Engineer: Which surface of the target does the binder cover?

Analyst: The target is a glutaredoxin family protein from Actinomycetota. Two binder helices lie across a patch of its helices, strand and loops, where leucine, tyrosine and tryptophan sit among charged side chains. The structures and all effects on binding are computed, with nothing measured in the lab.

Engineer: Here is the target: MVVLTRAGCHLCDDAIAIVQAVCAETGDTWATRDIDADPELRRRYTDEVPVTFVDGAQHDYWRVDPSRLRTALTARRR

And the starting binder: SEEERRALMRRIRKRFDELVEELAAGLSPEDGRRMNLALASAMIYVVQHGDVAETRRRFEAAVEEFPAELRAIAREIFERLLALAQ

Here is the predicted structure of the unmutated complex.
Amino acid sequence: MVVLTRAGCHLCDDAIAIVQAVCAETGDTWATRDIDADPELRRRYTDEVPVTFVDGAQHDYWRVDPSRLRTALTARRR
Amino acid sequence: SEEERRALMRRIRKRFDELVEELAAGLSPEDGRRMNLALASAMIYVVQHGDVAETRRRFEAAVEEFPAELRAIAREIFERLLALAQ
């Protein structure tokens, strides 16, 4: 899964901590992308970060609920 | 409208970041995550639905089990953000 982030973003730090913990449990890989390094990502997502994507589909924005994320990652394996 | 929704998202997010820095900088990482999940969920709801009364009901349910000090901080930020949607 991918997390779109920005430097100095408290919500992004929270999201990363949750994503790291859930992915460690499920065995899923994850990565971050800094939207400020890509003008198109900055333009599109600047008000929504953190934005989470599961298999290229947007999962949520601003928040990560551990239960909802775990369900989304587990459901796609079935 | 989609334009109105996006304009509200911009205003809420900018103010969210300001208020968290001002009022919640001293929270532990765990307490900050609990508060931010509740606040963000409420703000997503009001951005998507515009229903202030239901947003308030959902927020109060989410913070019901918070320690009193954490709940007070969360409520202060919530009310300032909700005002942007009214």
């Amino acid at each position: 899964m991918v997390v779109l982030t920005r430097a100095g973003c408290h919500l992004c730090d929270d999201a990363i901590a949750i994503v790291q913990a859930v992915c460690a449990e499920t065995g899923d890989t994850w990565a971050t992308r800094d939207i400020d390094a890509d003008p198109e990502l900055r333009r599109r997502y600047t008000d929504e970060v953190p934005v989470t994507f599961v298999d290229g589909a947007q999962h949520d924005y601003w928040r990560v609920d551990p239960s909802r994320l775990r369900t989304a990652l587990t459901a796609r394996r079935r | 409208s989609e334009e109105e929704r996006r304009a509200l998202m911009r205003r809420i997010r900018k103010r969210f970041d300001e208020l968290v820095e001002e009022l919640a900088a001293g929270l532990s990482p765990e307490d900050g995550r609990r508060m931010n999940l509740a606040l963000a969920s409420a703000m997503i709801y009001v951005v998507q639905h515009g229903d202030v009364a239901e947003t308030r009901r959902r927020f109060e349910a989410a913070v019901e089990e918070f320690p009193a000090e954490l709940r007070a901080i969360a409520r202060e930020i919530f009310e300032r953000l909700l005002a942007l949607a009214q």

Each round makes substitutions in the parent, the best design so far, and is compared with it. What about M9Y with R13K, in the binder's first helix?

Analyst: Met9 lies against the target's Glu48, Tyr61 and Trp62. Arg13 contacts target Leu11 and Trp62 and hydrogen-bonds to the Val49 backbone. This variant is expected to be a much weaker binder, with no reliable placement on the target. Tyrosine may be too bulky, or lysine may fail to reproduce arginine's bond.

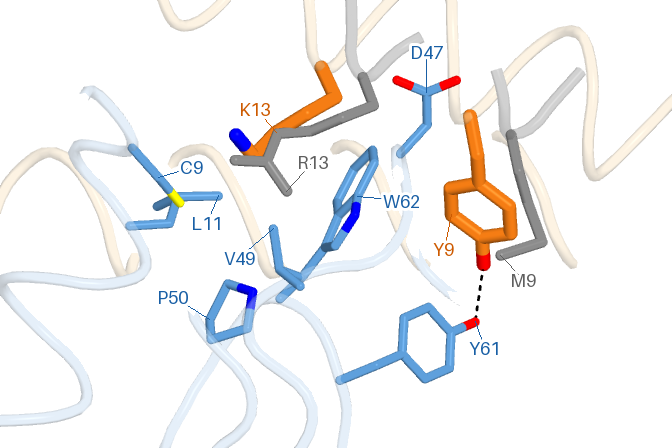
M9Y and R13K near target Leu11, Val49, Tyr61 and Trp62, with old side chains gray, new ones orange and target residues blue. Here and below, any dashes link polar atoms that lie close in one sampled model; the text follows the consensus of the predictions, so the two can differ.

Engineer: And G32F with L37I, in the second helix?

Analyst: Gly32 only grazes the target's Asp14, while Leu37 rests on its Arg63 and Asp65. The prediction is a far weaker binder with no dependable pose. A ring may not fit where glycine sat, though isoleucine's branching could also be responsible.

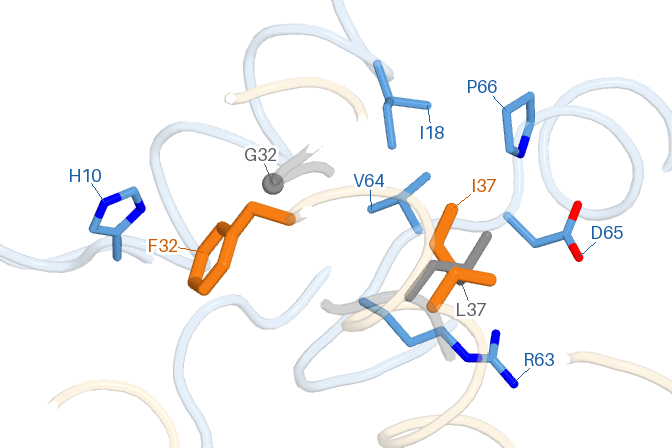
G32F and L37I with target His10, Ile18, Arg63 and Asp65.

Engineer: What does R6E do?

Analyst: Arg6, in the first helix, forms a salt bridge with target Glu48. With the charge reversed, a much weaker binder is expected, and its position is uncertain. The two glutamates probably repel each other.

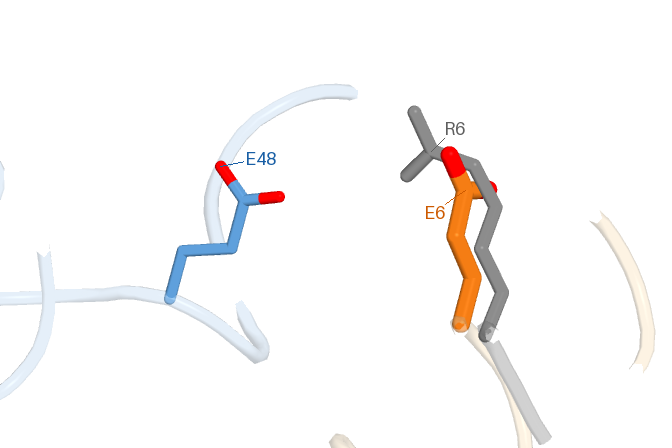
R6E, laid onto the parent's pose, with target Glu48.

Engineer: How about R33Y?

Analyst: Arg33 reaches from the second helix to the target's Asp14, Ala17 and Ile18. The tyrosine version is expected to bind far more weakly and finds no convincing pose. A flexible, positive side chain may suit the area around Asp14 better than a rigid ring.

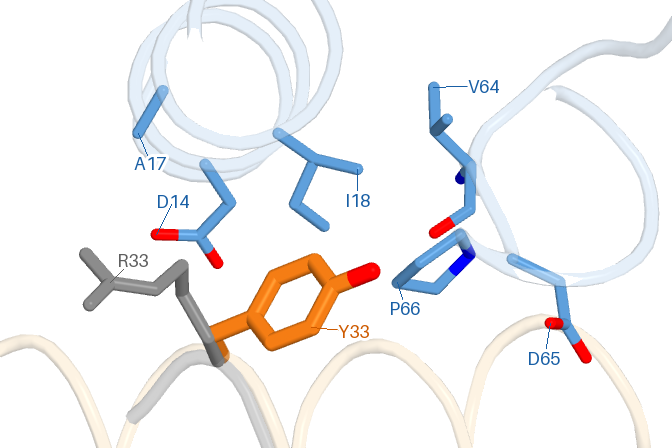
R33Y, laid onto the parent's pose, with target Asp14, Ala17 and Ile18.

Engineer: And L37F?

Analyst: Leu37 covers target loop residues Arg63 and Asp65. This substitution gives what is expected to be a stronger binder, and it becomes the parent. Phe37 keeps those partners, while binder Arg13 gains contact with target Asp47, and binder Ala40 with Arg63. The flat ring plausibly sits better against the arginine and settles both helices.

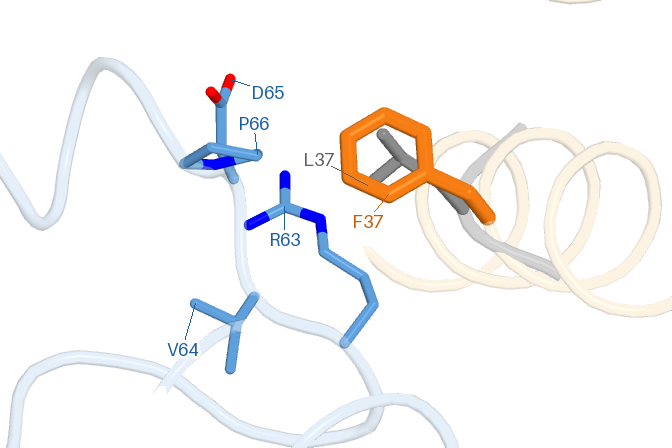
L37F with target Arg63, Val64, Asp65 and Pro66.

Engineer: What happens with R13I?

Analyst: Arg13 now touches the target's Leu11, Asp47 and Trp62 and bonds to its Val49 backbone. Replacing it is expected to make a much weaker binder, which cannot be placed reliably. Isoleucine is shorter and has no side-chain donor for that hydrogen bond, which likely matters.

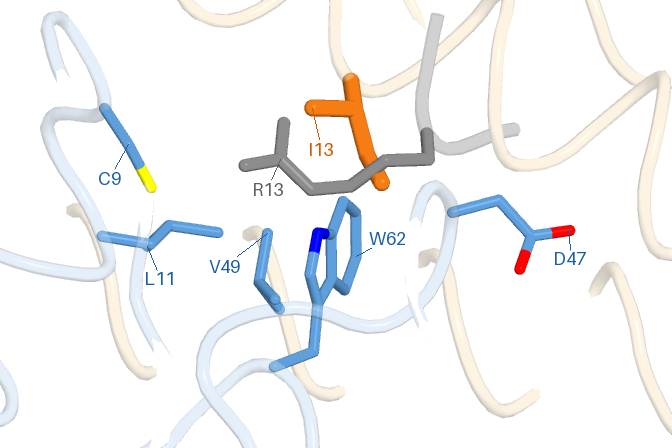
R13I with target Leu11, Asp47, Val49 and Trp62.

Engineer: And R13P together with S41D?

Analyst: Arg13 has those same contacts, and Ser41, in the second helix, hydrogen-bonds to target Arg63. A weaker binder is expected. Pro13 keeps only Trp62, and binder Arg6 and Arg10 lose their salt bridges to target Glu48 and Asp47. Asp41 forms a salt bridge with Arg63, binder Asp17 and Val20 reach target His10, and Ala40 meets Leu11. These gains may partly offset losing Arg13, but the substitutions' effects cannot be separated.

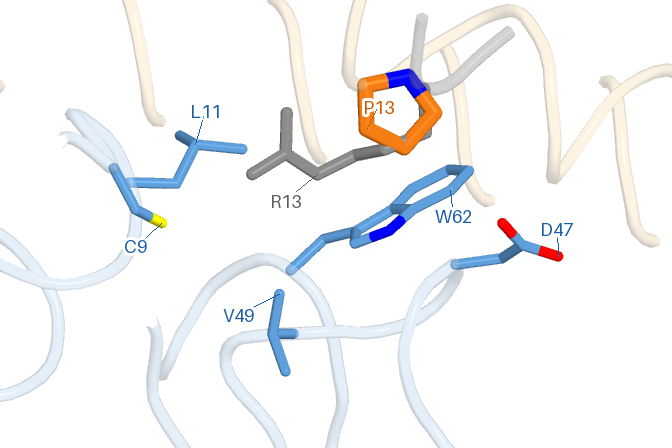
R13P with target Leu11, Asp47, Val49 and Trp62.

Engineer: What about M9F?

Analyst: Met9 fits against target Glu48, Tyr61 and Trp62. Here the expectation is a far weaker binder. Phe9 keeps these neighbours and adds target Asp47, but the binder's Met43 and Val47 leave Trp62, and Arg6 loses its salt bridge. The stiff ring seems to displace surrounding contacts that flexible methionine allows.

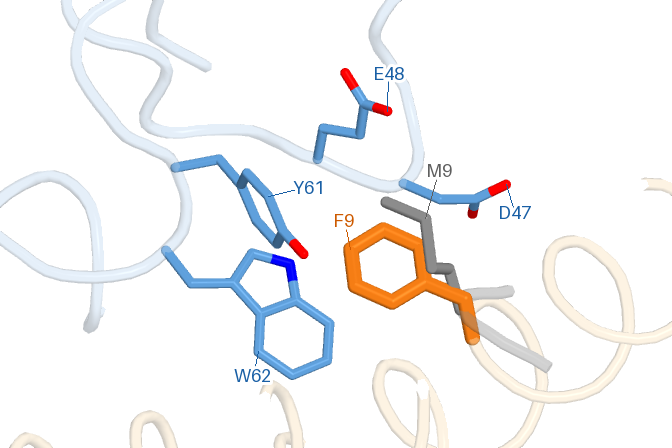
M9F with target Asp47, Glu48, Tyr61 and Trp62.

Engineer: How does F16Y fare with I44F?

Analyst: Phe16, in the first helix, touches target Leu11. Ile44, in the second, lies along target Tyr61, Trp62 and Arg63. The pair is expected to yield a much weaker binder, without a trustworthy pose. Either a hydroxyl beside the leucine or extra bulk at 44 could be the cause.

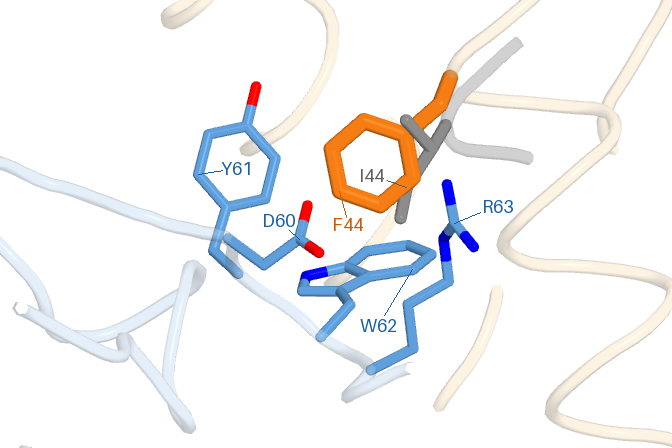
I44F with target Asp60, Tyr61, Trp62 and Arg63.

Engineer: And F37R with S41K?

Analyst: Both Phe37 and Ser41 contact target Arg63, and Phe37 also meets Asp65. Predicted binding is far weaker, and no clear pose emerges. Adding positive charges beside a target arginine probably causes repulsion.

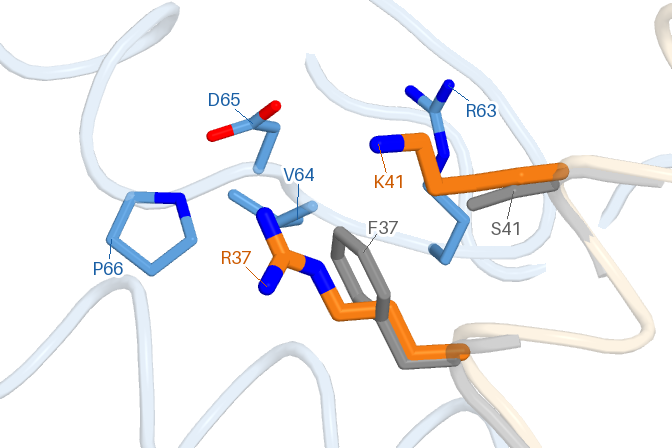
F37R and S41K, laid onto the parent's pose, with target Arg63 and Asp65.

Engineer: Suppose S41K comes with R10N?

Analyst: Arg10, in the first helix, makes a salt bridge with target Asp47, and Ser41 bonds to Arg63. This too is expected to be a much weaker binder with an unsettled position. Lysine beside Arg63 is again a suspect, though asparagine's share is unknown.

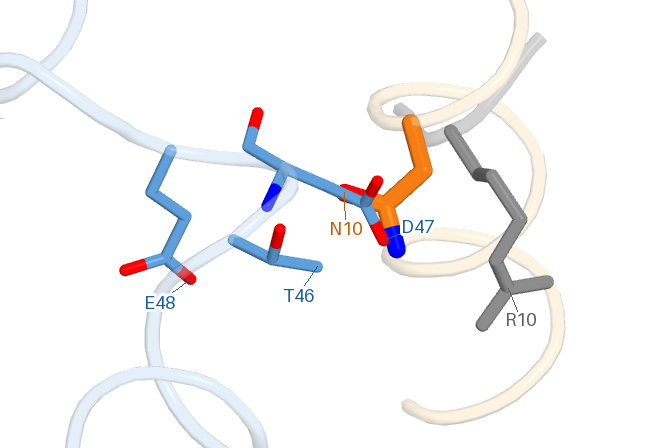
R10N, laid onto the parent's pose, with target Thr46, Asp47 and Glu48.

Engineer: What does N36V change?

Analyst: Asn36, in the second helix, touches target Leu11 and hydrogen-bonds to Asp14. Valine is expected to make a weaker binder. It keeps Leu11 but loses the bond, and binder Ala40 slips off target Trp62. This spot appears to need a polar group as well as packing.

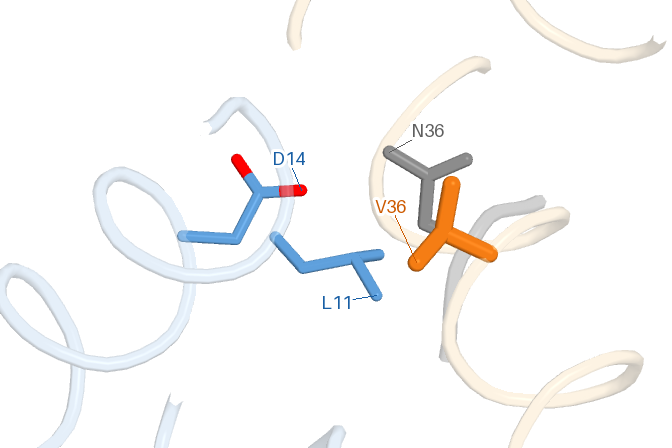
N36V with target Leu11 and Asp14.

Engineer: And K14R with I44Q?

Analyst: Lys14, in the first helix, has no consistent target contact, while Ile44 sits against target Tyr61, Trp62 and Arg63. Together they give an expected stronger binder, so both carry forward. Arg14 forms a salt bridge with target Asp47. Gln44 still touches Tyr61 and hydrogen-bonds to its backbone, to Asp60 and to Arg63. An amide both donates and accepts hydrogen bonds, which plausibly suits this strand, but either substitution could supply the gain.

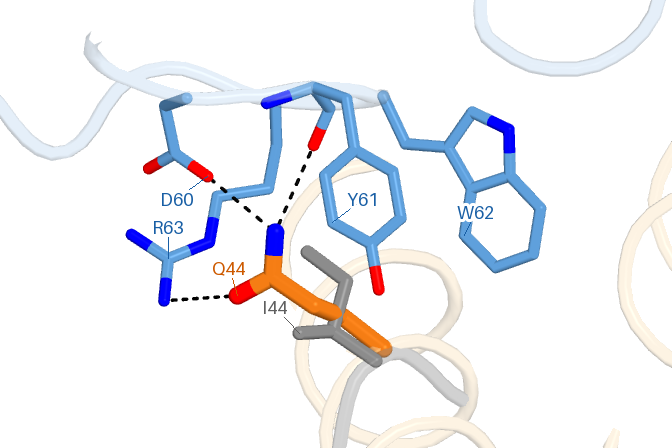
I44Q with target Asp60, Tyr61, Trp62 and Arg63.

Engineer: How about R10M?

Analyst: Arg10 lies against target Asp47 and pairs with its charge. The variant is expected to be about as strong a binder as the parent, which stays. Met10 keeps the contact without the salt bridge, perhaps dispensable because binder Arg14 also pairs with Asp47.

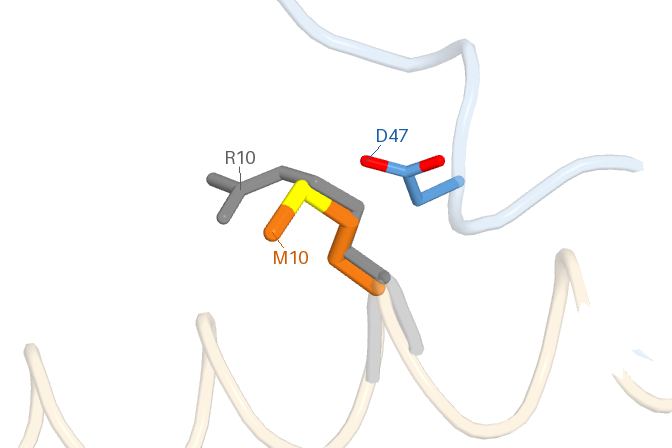
R10M with target Asp47.

Engineer: What about F16Y with Q44W?

Analyst: Phe16 touches target Leu11, and Gln44 bonds to target Asp60, Tyr61 and Arg63. A far weaker binder is expected. Tyr16 keeps Leu11. Trp44 bonds to Asp60 but only leans on Tyr61 and Arg63, and binder Gln48 moves against Tyr61. The lost hydrogen bonds may be costly, yet both designs with an aromatic residue at 44 also carry F16Y, so the cause remains open.

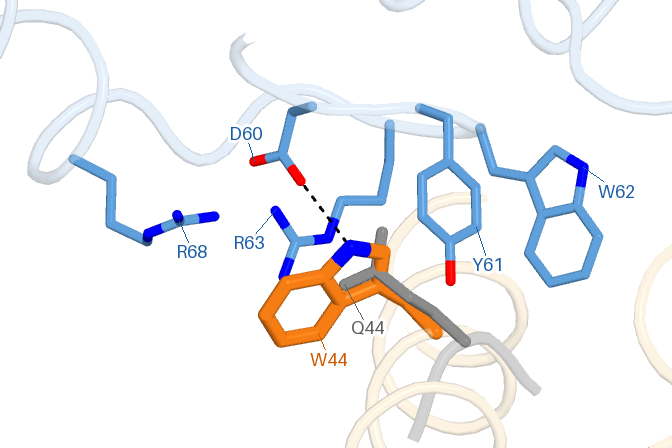
Q44W with target Asp60, Tyr61, Trp62 and Arg63.

Engineer: And R5Q with A40P?

Analyst: Arg5, in the first helix, has no lasting contact with the target. Ala40, in the second, nestles against target Trp62 and Arg63. The result is expected to be a weaker binder. Gln5 makes no lasting contact either, Pro40 trades Trp62 for target Leu11, and binder Gln44 picks up Trp62. Proline may distort the helix within the interface, although it is not tried alone.

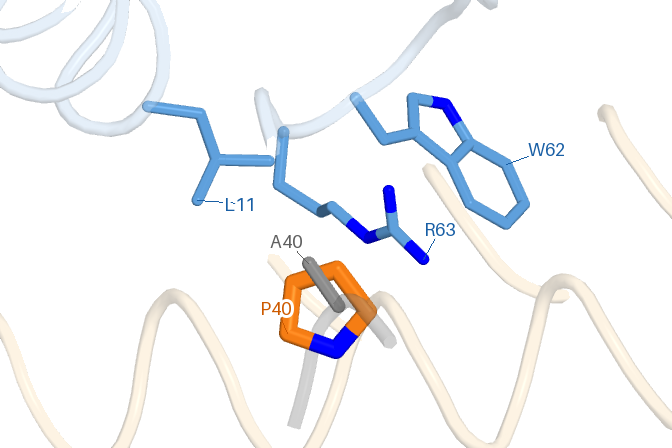
A40P with target Leu11, Trp62 and Arg63.

Engineer: What happens with R6P and Q48E?

Analyst: In this parent Arg6 no longer holds a steady target contact, and Gln48, in the second helix, just brushes target Tyr61. This combination is expected to be a stronger binder and becomes the parent. Pro6 has no regular target partner, while the binder's new Glu48 lies against Tyr61 and hydrogen-bonds to it. A carboxylate is a good acceptor for a tyrosine hydroxyl, a plausible explanation, though proline may contribute too.

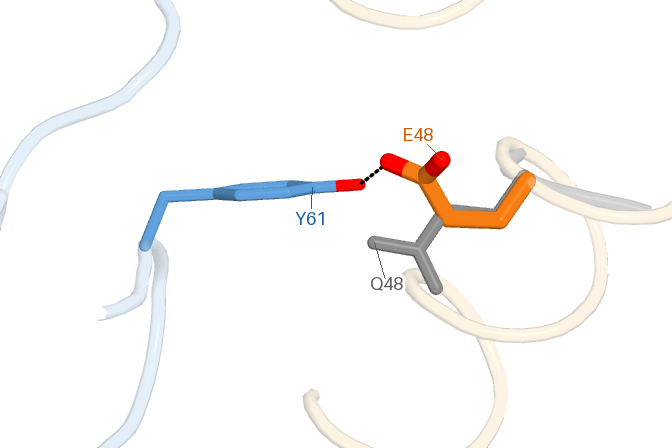
Q48E with target Tyr61.

Engineer: And R10Y?

Analyst: Arg10 rests against target Asp47. With tyrosine there, the design is expected to be a weaker binder. Tyr10 still touches Asp47, but binder Arg14 loses its salt bridge to it. Since methionine is tolerated, the ring's interference seems a likelier cause than the missing charge.

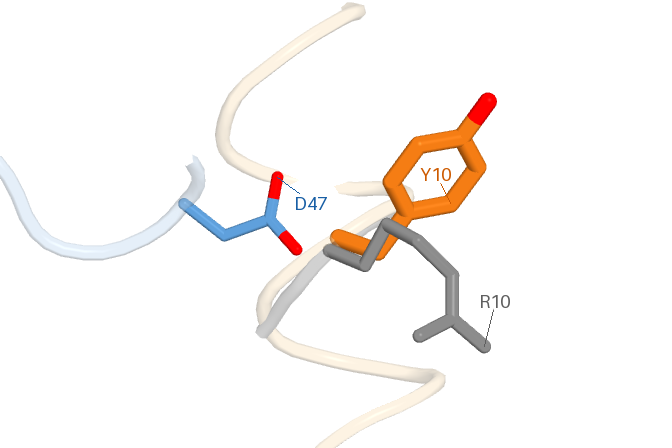
R10Y with target Asp47.

Engineer: Which design is best overall?

Analyst: The one carrying R6P, K14R, L37F, I44Q and Q48E. It is expected to be a much stronger binder than the start, and its interface is predicted with confidence.

Its sequence is: SEEERPALMRRIRRRFDELVEELAAGLSPEDGRRMNFALASAMQYVVEHGDVAETRRRFEAAVEEFPAELRAIAREIFERLLALAQ

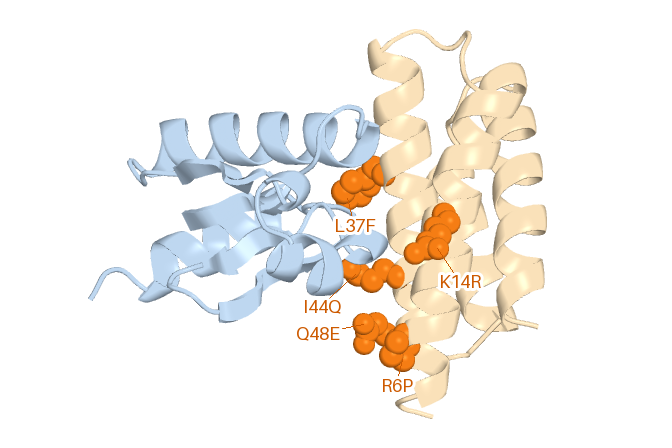
The final complex, with the target pale blue, the binder pale orange and side chains that differ from the start as orange spheres.

Engineer: So what does this target want from a binder?

Analyst: The predictions favor a close, mostly nonpolar fit around the target's Trp62, supplied by binder Met9, Ile12, Ala40, Met43 and Val47, with Phe16 against target Leu11. They favor arginine at binder position 13 to reach the target's Val49 backbone, Asn36 and Arg33 facing its Asp14, and phenylalanine at 37 over its Arg63, next to a small hydrogen-bonding residue at 41.

Around the edges, they favor polar partners: binder Arg14 for target Asp47, Gln44 for the Asp60 to Arg63 stretch, and Glu48 for Tyr61, though each arrives alongside another substitution. Position 10 accepts a long, flexible side chain, charged or neutral.

The predictions argue against aromatic rings at binder positions 9, 10 and 33, glutamate at 6 facing the target's Glu48, and giving up the hydrogen bonds at 13 or 36. On evidence from paired substitutions only, they also discourage positive charge beside target Arg63, proline at 40, and tyrosine at 16 combined with a large ring at 44.